# Side-chain swaps in a minibinder against a TonB C-terminal domain

The surface that the binder covers is built mostly of β-strands, with adjoining loops, and it mixes hydrophobic side chains with small polar ones and lysines. It belongs to a TonB C-terminal domain-containing protein from Tenacibaculum piscium. The binder, a 92-residue minibinder, meets it chiefly through two helices.

Target sequence: MKIIVSFAQVDEVPSFPSKQENADAFDDFNEKMTDHIDANLIYPSDATIHKLKGIVAVNFIIDINGDIKSIKASCENSAILEEESIRIITLLPKFIPGKHNGNKVNVFYSFQMDFH

Starting binder sequence: QNLKDRVIAIIIDIIQDYIEENGLEFESDEDEEEFIVETMHMFDYIIETKDGEVELKYKNEVVEVDPDDDDEEIYEEVEDIVEAIIEEVLSQ

The two are predicted to dock like this:
């Protein structure tokens, strides 16, 4: 029995508690994720006034309770951007869990956070 | 679904297939989840190229996946690099 299904393959994706019933669930989740990031993103800087920029690869699990587990962030040469990405993910609300074959399932979510 | 999403889904399947086929046992479902996520995290990168391919890198191994490949072809193309990572995670 699969313990994890990817977001792209799960029958019913997880959703934000704010999801409107008539919205396409896949598009709604990604749009609200983008909105969450935009609302909470803070450009870290070094000891100067320059913004740190880069793309952070972010992975996490949305479990059967809708809780986020196993957050990993990877950014070439910037632990500071990795830490900021993780902070933003920790601010996410509790989700409505995904379902696969009619059962709640752990869902693997992967995306890139762009500090541009 | 874009090609990168398909590749990630297939990598998740390869890891879970490896666990089952090799009889790997974990103390909890949470330990198994962490193993899967850690294995995924070990890639140096998984990116979409400008030509619409997906490139995966781990150490000296580089694999490119063509958008025209079906899921069975993708599975076969990436299986060896995924198994190399699994073996590294298990050795730690």
């Amino acid at each position: 029995m699969k313990i994890i299904v990817s977001f792209a393959q799960v029958d019913e994706v997880p959703s934000f508690p704010s999801k409107q019933e008539n919205a396409d669930a896949f598009d709604d989740f990604n749009e609200k994720m983008t909105d969450h990031i935009d609302a909470n993103l803070i450009y870290p800087s070094d000891a100067t006034i320059h913004k740190l920029k880069g793309i952070v690869a972010v992975n996490f699990i949305i479990d059967i309770n809708g809780d986020i587990k196993s957050i990993k962030a990877s950014c070439e040469n910037s632990a500071i951007l990795e830490e900021e990405s993780i902070r933003i993910i920790t601010l996410l609300p509790k989700f409505i869990p995904g379902k696969h074959n009619g059962n709640k399932v752990n869902v693997f979510y992967s995306f890139q956070m762009d500090f541009h | 679904q874009n090609l990168k999403d398909r590749v990630i889904a297939i990598i998740i399947d390869i890891i879970q297939d490896y666990i089952e086929e090799n009889g790997l046992e974990f103390e909890s479902d949470e330990d198994e989840e962490e193993f899967i996520v850690e294995t995924m995290h070990m890639f140096d990168y998984i990116i979409e190229t400008k030509d619409g391919e997906v490139e995966l890198k781990y150490k000296n191994e580089v694999v490119e996946v063509d958008p025209d490949d079906d899921d069975e072809e993708i599975y076969e193309e990436v299986e060896d690099i995924v198994e190399a990572i699994i073996e590294e995670v298990l050795s730690q």

All structures and effects on binding described here are computed predictions, not laboratory measurements. Each trial is made from, and compared with, the best design so far, called the working design.

## Trial 1: Val37→Phe

In a word, the prediction for Val37→Phe is worse, and by a wide margin. Valine, in binder helix 2, rests against target Ile61, Ser70 and Phe108, whereas the phenylalanine variant cannot be placed reliably. The ring may fit poorly in these surroundings, but without a dependable structure the cause stays uncertain.

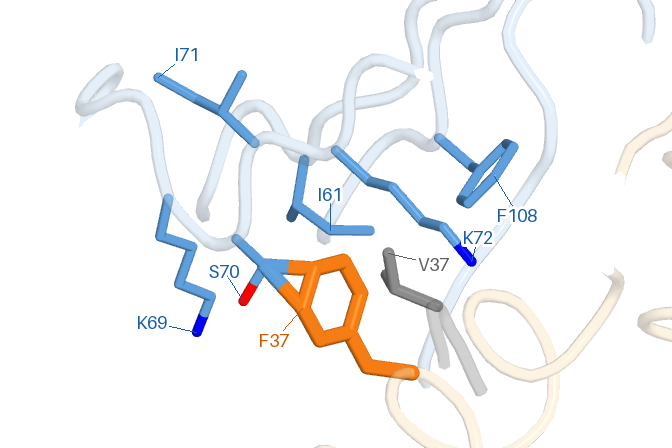
Val37→Phe, with the old side chain in gray, the new in orange and target residues, including Ile61, Ser70 and Phe108, in blue. Here and below, any dashes link polar atoms that lie close in one sampled model; a bond that most other predictions lack is treated as absent in the text.

## Trial 2: Gln1→Leu, Glu33→Val, Glu34→Tyr, Val37→Tyr

When these four swaps are applied, predicted binding stays about the same. Binder Tyr37 hydrogen-bonds to the backbone of target Asn59, Ser70 and Lys72, so a ring can fit here, and binder Val33 adds nonpolar contact with target Ile3 and Ile61. However, the swap at position 34 removes a salt bridge to target Lys72, and that at position 1 removes hydrogen bonds to target Ala8 and Gln9. Gains and losses may cancel, and the starting design is retained.

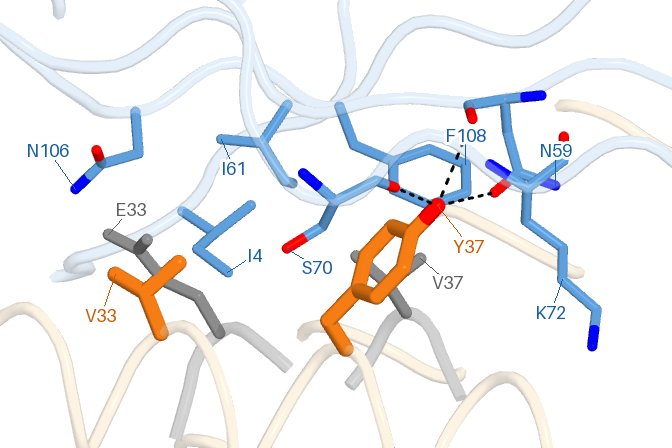
Val37→Tyr and Glu33→Val, near target Ile4, Asn59, Ile61 and Ser70.

## Trial 3: Asp44→Leu

Asp44→Leu yields a large gain in predicted affinity. The aspartate, in binder helix 2, has no lasting partner, while leucine brushes target Ala57, Asn59 and Ser110. Nearby, binder His41 gains hydrogen bonds to target Asn59 and Ser74, although binder Glu34 loses its salt bridge. With such light new contact, the benefit may lie partly in removing a charge that is costly to shield from water. Leu44 enters the working design.

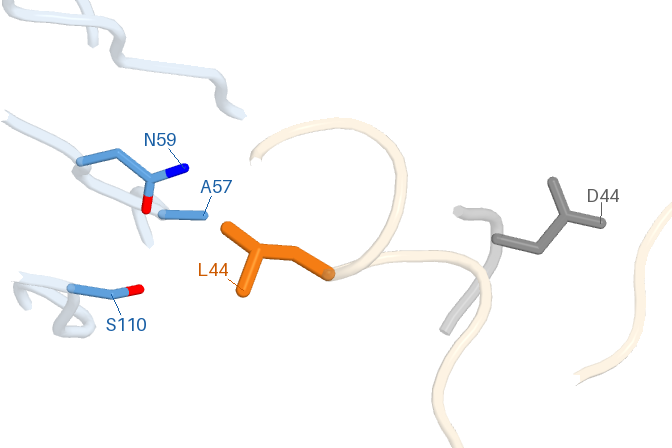
Asp44→Leu, with the old binder laid onto the new pose, beside target Ala57, Asn59 and Ser110.

## Trial 4: Ile12→Leu, Thr39→Pro, Leu44→Asp, Tyr45→Arg

This variant is modelled to engage the target far less strongly than the working design does. The binder shifts, Leu12 lacks isoleucine's contact with target Ile4, and positions 44 and 45 disengage, costing a hydrogen bond to target Ser74. Binder position 39 has no steady partner either way, but proline tends to disrupt helices. Restoring Asp44 probably contributes too, given the previous trial.

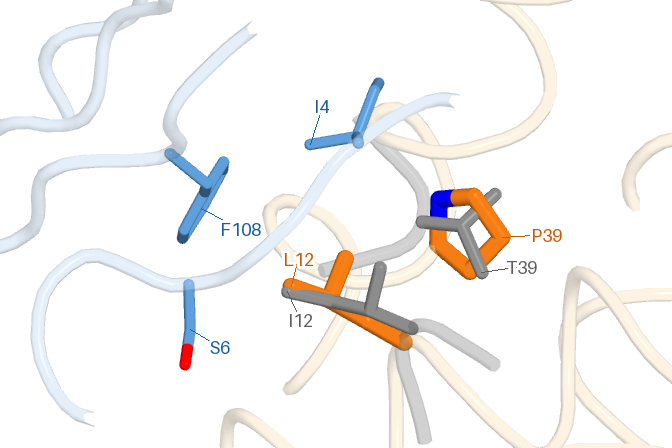
Ile12→Leu and Thr39→Pro, with target Ile4, Ser6 and Phe108.

## Trial 5: Arg6→Gln, Ala9→Phe, Glu30→Arg, His41→Arg

The variant carrying these swaps is expected to lose much of its affinity. Beforehand, binder Ala9 lies against target Gln9, binder His41 hydrogen-bonds to target Asn59 and Ser74, and the other two residues only graze the surface. Afterwards, no trustworthy arrangement emerges. Phenylalanine or the long Arg41 could crowd the interface, but neither is tested alone.

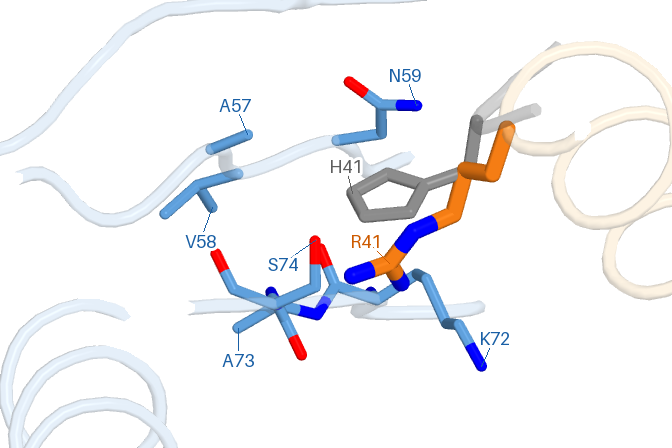
His41→Arg, laid onto the earlier design's pose, near target Asn59, Lys72 and Ser74.

## Trial 6: Gln1→Met, Ile8→Leu, Glu32→Tyr, Glu34→Gln

After these swaps, the binder is predicted to bind far more loosely. Met1, in the binder's opening loop, touches target Ala8 and Gln9 but gives up glutamine's hydrogen bond to the latter. Binder position 8 trades a faint contact with target Phe108 for one with Ser110, while positions 32 and 34 keep their partners. These small changes do not explain so large a loss.

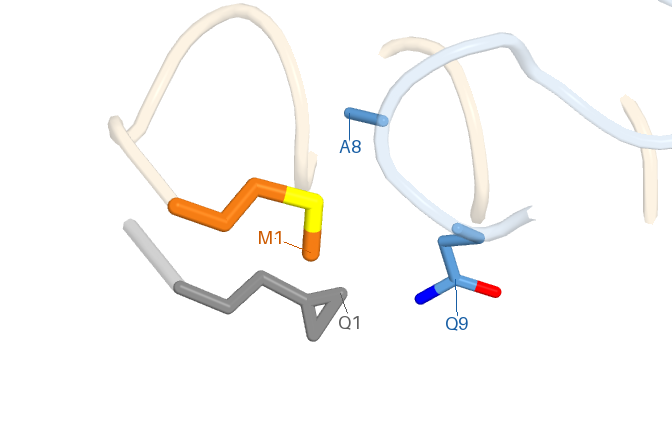
Gln1→Met, beside target Ala8 and Gln9.

## Trial 7: Gln16→Met, Glu33→Ile, Ile36→Glu

Summed up briefly, the computed result of this combination is much worse. In the working design, binder Gln16 hydrogen-bonds to the backbone of target Ile4, binder Ile36 leans on the same residue, and binder Glu33 skims it. The variant has no reliable placement. Losing a hydrogen bond while setting a charge beside a hydrophobic residue is a plausible cause.

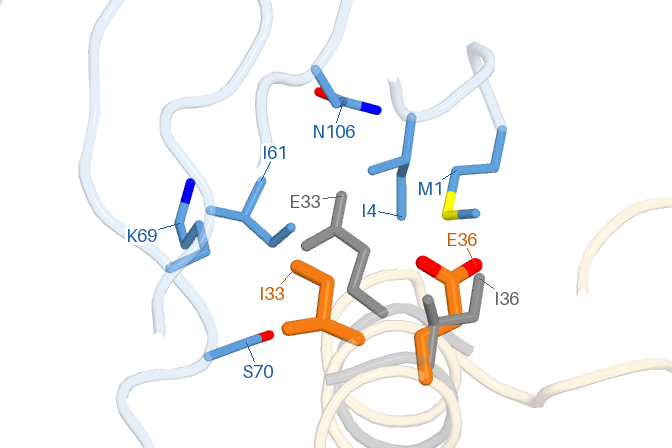
Glu33→Ile and Ile36→Glu, laid onto the earlier design's pose, near target Ile4, Ile61 and Asn106.

## Trial 8: Asp29→Trp

When Asp29→Trp is applied, the hold on the target is expected to strengthen. The aspartate in binder helix 2 makes no persistent contact, but tryptophan spreads across target Lys2, Ile3, Ile4 and Asn106. Its broad ring probably suits the nonpolar surface of those isoleucines. Binder Glu33 also gains contact with target Ile61 and a hydrogen bond to Ser70. Trp29 is carried forward.

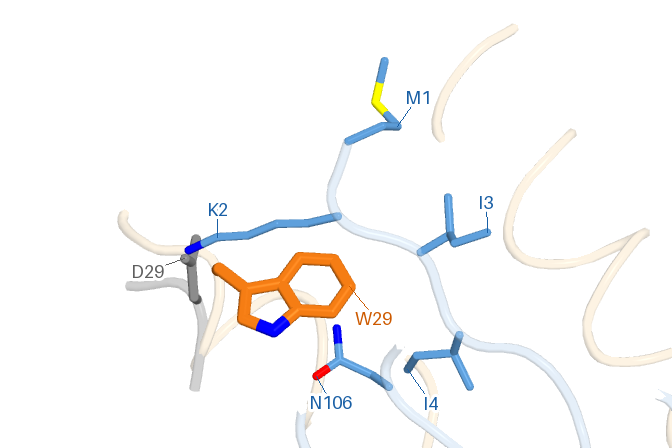
Asp29→Trp, with target Lys2, Ile3, Ile4 and Asn106.

## Trial 9: Glu33→Asp, His41→Phe, Leu44→Thr, Tyr45→Val

These swaps, all in binder helix 2, bring a large loss of predicted affinity. The old residues hydrogen-bond to target Asn59, Ser70 and Ser74 and cover target Ala57, while the new complex is too uncertain to read. Phenylalanine and valine side chains cannot form such bonds, and aspartate and threonine shorten the reach, so several defects may combine.

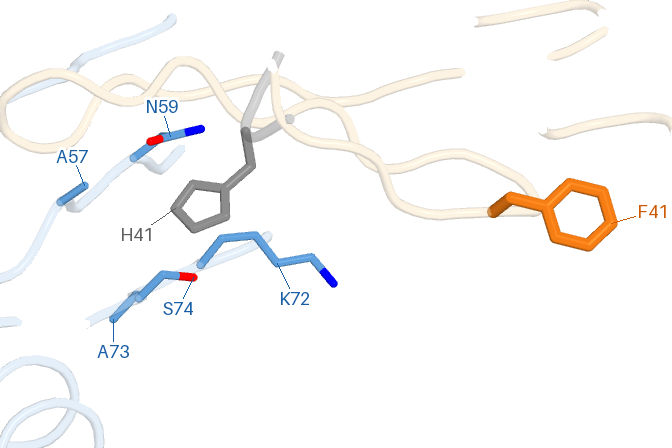
His41→Phe, laid onto the earlier design's pose, near target Ala57, Asn59 and Ser74.

## Trial 10: Ile8→Thr, Gln16→Val, Glu34→His, Glu38→Tyr

After this set of swaps, modelled binding is much looser. No dependable pose replaces the earlier one, in which binder Ile8 meets target Phe108, binder Gln16 and Glu34 hydrogen-bond to target Ile4 and Ser70 respectively, and binder Glu38 just reaches target Lys72. Both helices change at once, so the cause cannot be assigned.

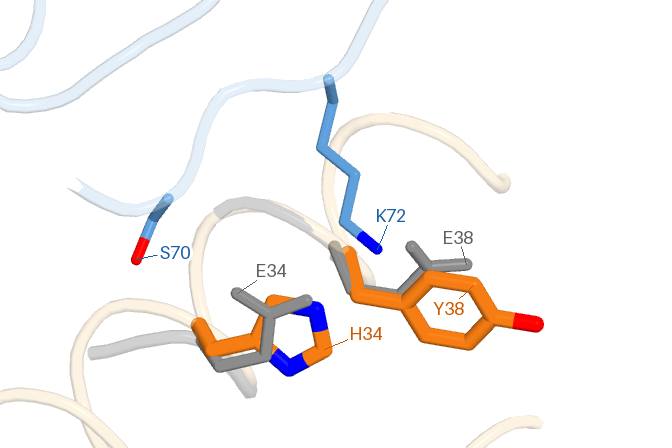
Glu34→His and Glu38→Tyr, laid onto the earlier design's pose, beside target Ser70 and Lys72.

## Trial 11: Gln1→Arg, Asn2→Ser, His41→Asn

One word covers the prediction for these swaps: better. Binder Arg1 exchanges a hydrogen bond to target Gln9 for one to the backbone of target Ala8, and its long side chain reaches target Phe26. Binder Asn41 covers less surface than histidine but keeps the bond to target Asn59, suggesting that a compact polar group suffices. Binder Ser2, like the asparagine before it, has no steady contact. All three are kept, with their separate contributions unknown.

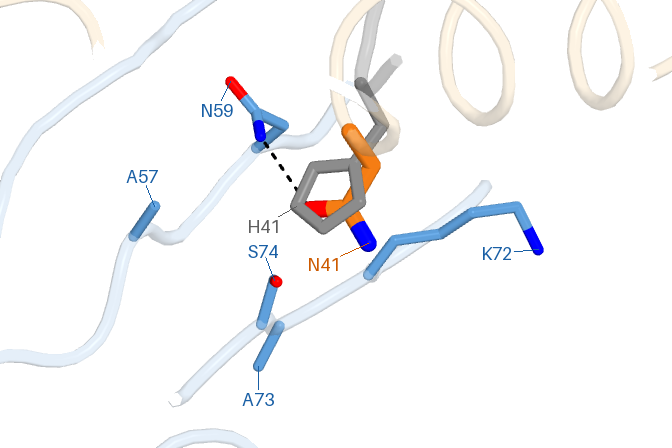
His41→Asn, with target Asn59, Lys72 and Ser74.

## Trial 12: Asp5→Leu

With Asp5→Leu applied, the computed interaction weakens sharply. The aspartate in binder helix 1 sits against target Ala8, and the leucine variant finds no convincing position. That modest contact does not explain the loss, but the same substitution is favorable at position 44, so its value evidently depends on location.

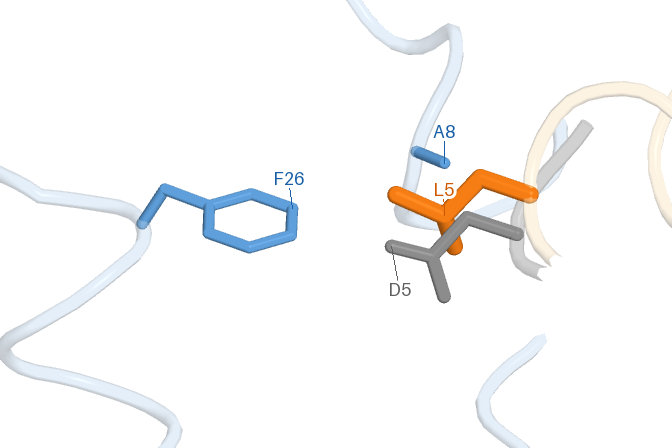
Asp5→Leu, laid onto the earlier design's pose, near target Ala8 and Phe26.

## Trial 13: Gln16→Met

Gln16→Met leads to a steep fall in predicted affinity. Glutamine, in binder helix 1, both contacts target Ile4 and hydrogen-bonds to its backbone, whereas methionine hardly reaches it. Because the side chains are similar in size, loss of the polar amide is probably part of the reason.

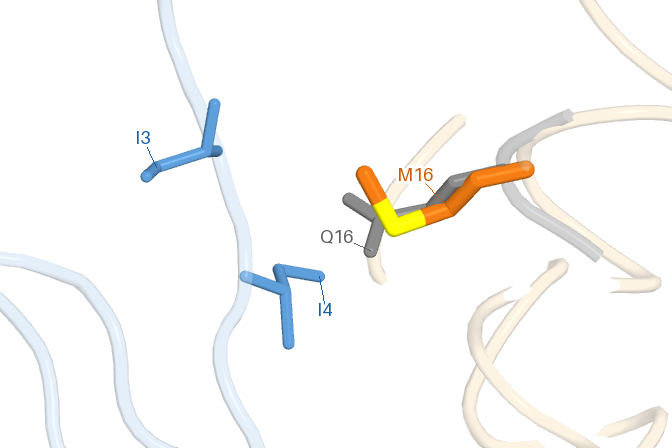
Gln16→Met, beside target Ile3 and Ile4.

## Trial 14: Gln16→Tyr

The Gln16→Tyr variant is predicted to engage the target much less strongly than the working design does. Tyrosine keeps the bond to the backbone of target Ile4, adds one to that of Ile3 and touches target Lys2. Yet the binder moves, and its Trp29 loses contact with target Lys2 and Ile4. In this setting, accommodating the ring appears to cost more than its bonds return.

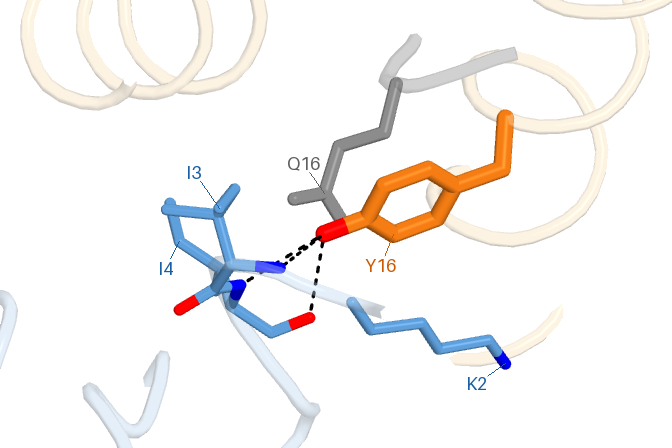
Gln16→Tyr, with target Lys2, Ile3 and Ile4.

## Trial 15: Arg1→Ile, Lys4→Tyr, Gln16→Tyr, Asp69→Met

This variant is expected to gain affinity for the target. Binder Ile1 drops arginine's hydrogen bond but keeps contact with target Phe26, a natural partner for a hydrophobic side chain. Where binder Lys4 only grazes target Gln112, tyrosine lies against target Ser110 and hydrogen-bonds to it. Binder loop position 69 has no steady contact before or after.

Binder Tyr16 bonds to the backbone of target Ile4, this time with Trp29 still in place. Since Tyr16 alone is unfavorable, one or more companion swaps presumably accommodate or outweigh it. All four join the working design.

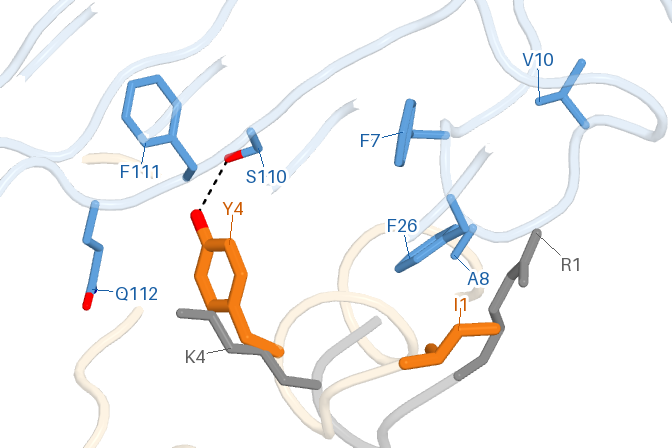
Arg1→Ile and Lys4→Tyr, near target Ala8, Phe26, Ser110 and Gln112.

## Trial 16: Ala9→Ile

After Ala9→Ile, the binder is predicted to hold more loosely. Isoleucine, in helix 1, keeps alanine's contact with target Gln9 and adds Ala8. However, binder Asp13 trades its hydrogen bond to target Gln9 for a salt bridge with target Lys2, and binder Trp29 loses target Lys2 and Ile4. The added bulk may disturb how the binder is seated.

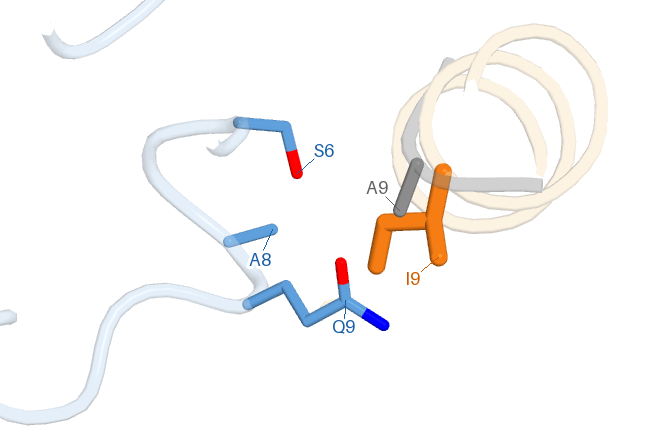
Ala9→Ile, beside target Ser6, Ala8 and Gln9.

## Trial 17: Ile1→Leu, Glu33→Leu, Asn41→Tyr, Leu44→Lys

In short, the prediction for this combination is far worse. Binder Leu44 nestles among target Ala57, Val58, Asn59, Lys72 and Ser74, but lysine only skims Ser74, perhaps because charge is unwelcome there. Binder Tyr41 bonds to target Ser70 and Lys72 instead of Asn59, and binder Leu33 forfeits a salt bridge to target Lys69. Binder Leu1 adds contact with target Ala8, while Trp29 leaves target Lys2, Ile3 and Ile4. No single swap can be blamed, and none is kept.

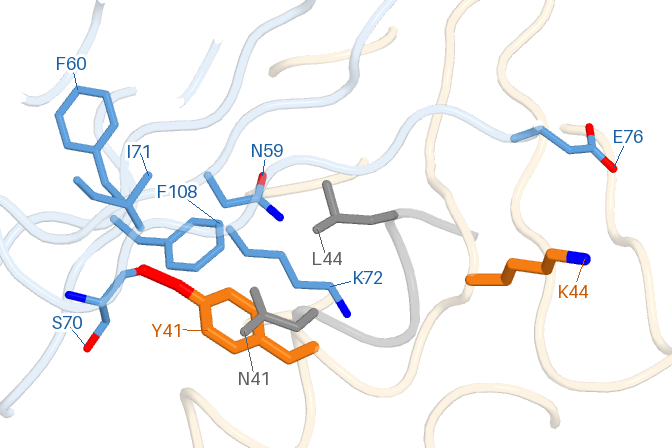
Asn41→Tyr and Leu44→Lys, near target Asn59, Ser70 and Lys72.

## The resulting design and the target's preferences

The best design overall comes from trial 15 and is predicted to bind far better than the start, with a confidently modelled interface. It carries Gln1→Ile, Asn2→Ser, Lys4→Tyr, Gln16→Tyr, Asp29→Trp, His41→Asn, Asp44→Leu and Asp69→Met.

Final binder sequence: ISLYDRVIAIIIDIIYDYIEENGLEFESWEDEEEFIVETMNMFLYIIETKDGEVELKYKNEVVEVDPDMDDEEIYEEVEDIVEAIIEEVLSQ

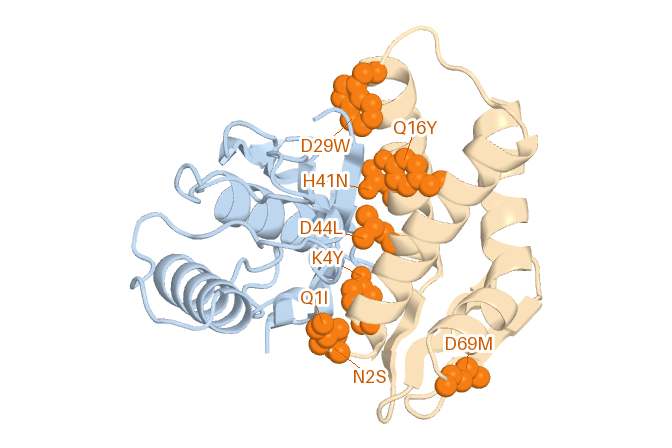
The whole final complex, with the target in pale blue, the binder in pale orange and side chains that differ from the start as orange spheres.

The predictions most clearly favor hydrophobic side chains near both ends of binder helix 2: tryptophan at 29 over target Lys2 to Ile4, and leucine at 44 beside target Ala57. Each is supported by a single swap. Between them, binder Ile36, Val37 and Met40 cover target Ile4, Ile61 and Phe108, with binder Ile8 and Ile12 also meeting Phe108. Combined swaps give less direct support to a compact polar residue at 41 for target Asn59, tyrosine at 4 for target Ser110, and a side chain at 1 that reaches target Phe26.

At binder position 16, the predictions favor a hydrogen bond to the backbone of target Ile4, supplied by glutamine or, only in suitable company, tyrosine. They disfavor charge at 44, bulk at 9, leucine at 5 and phenylalanine introduced alone at 37. They also argue against new contacts that come at the cost of Trp29's fit against the target.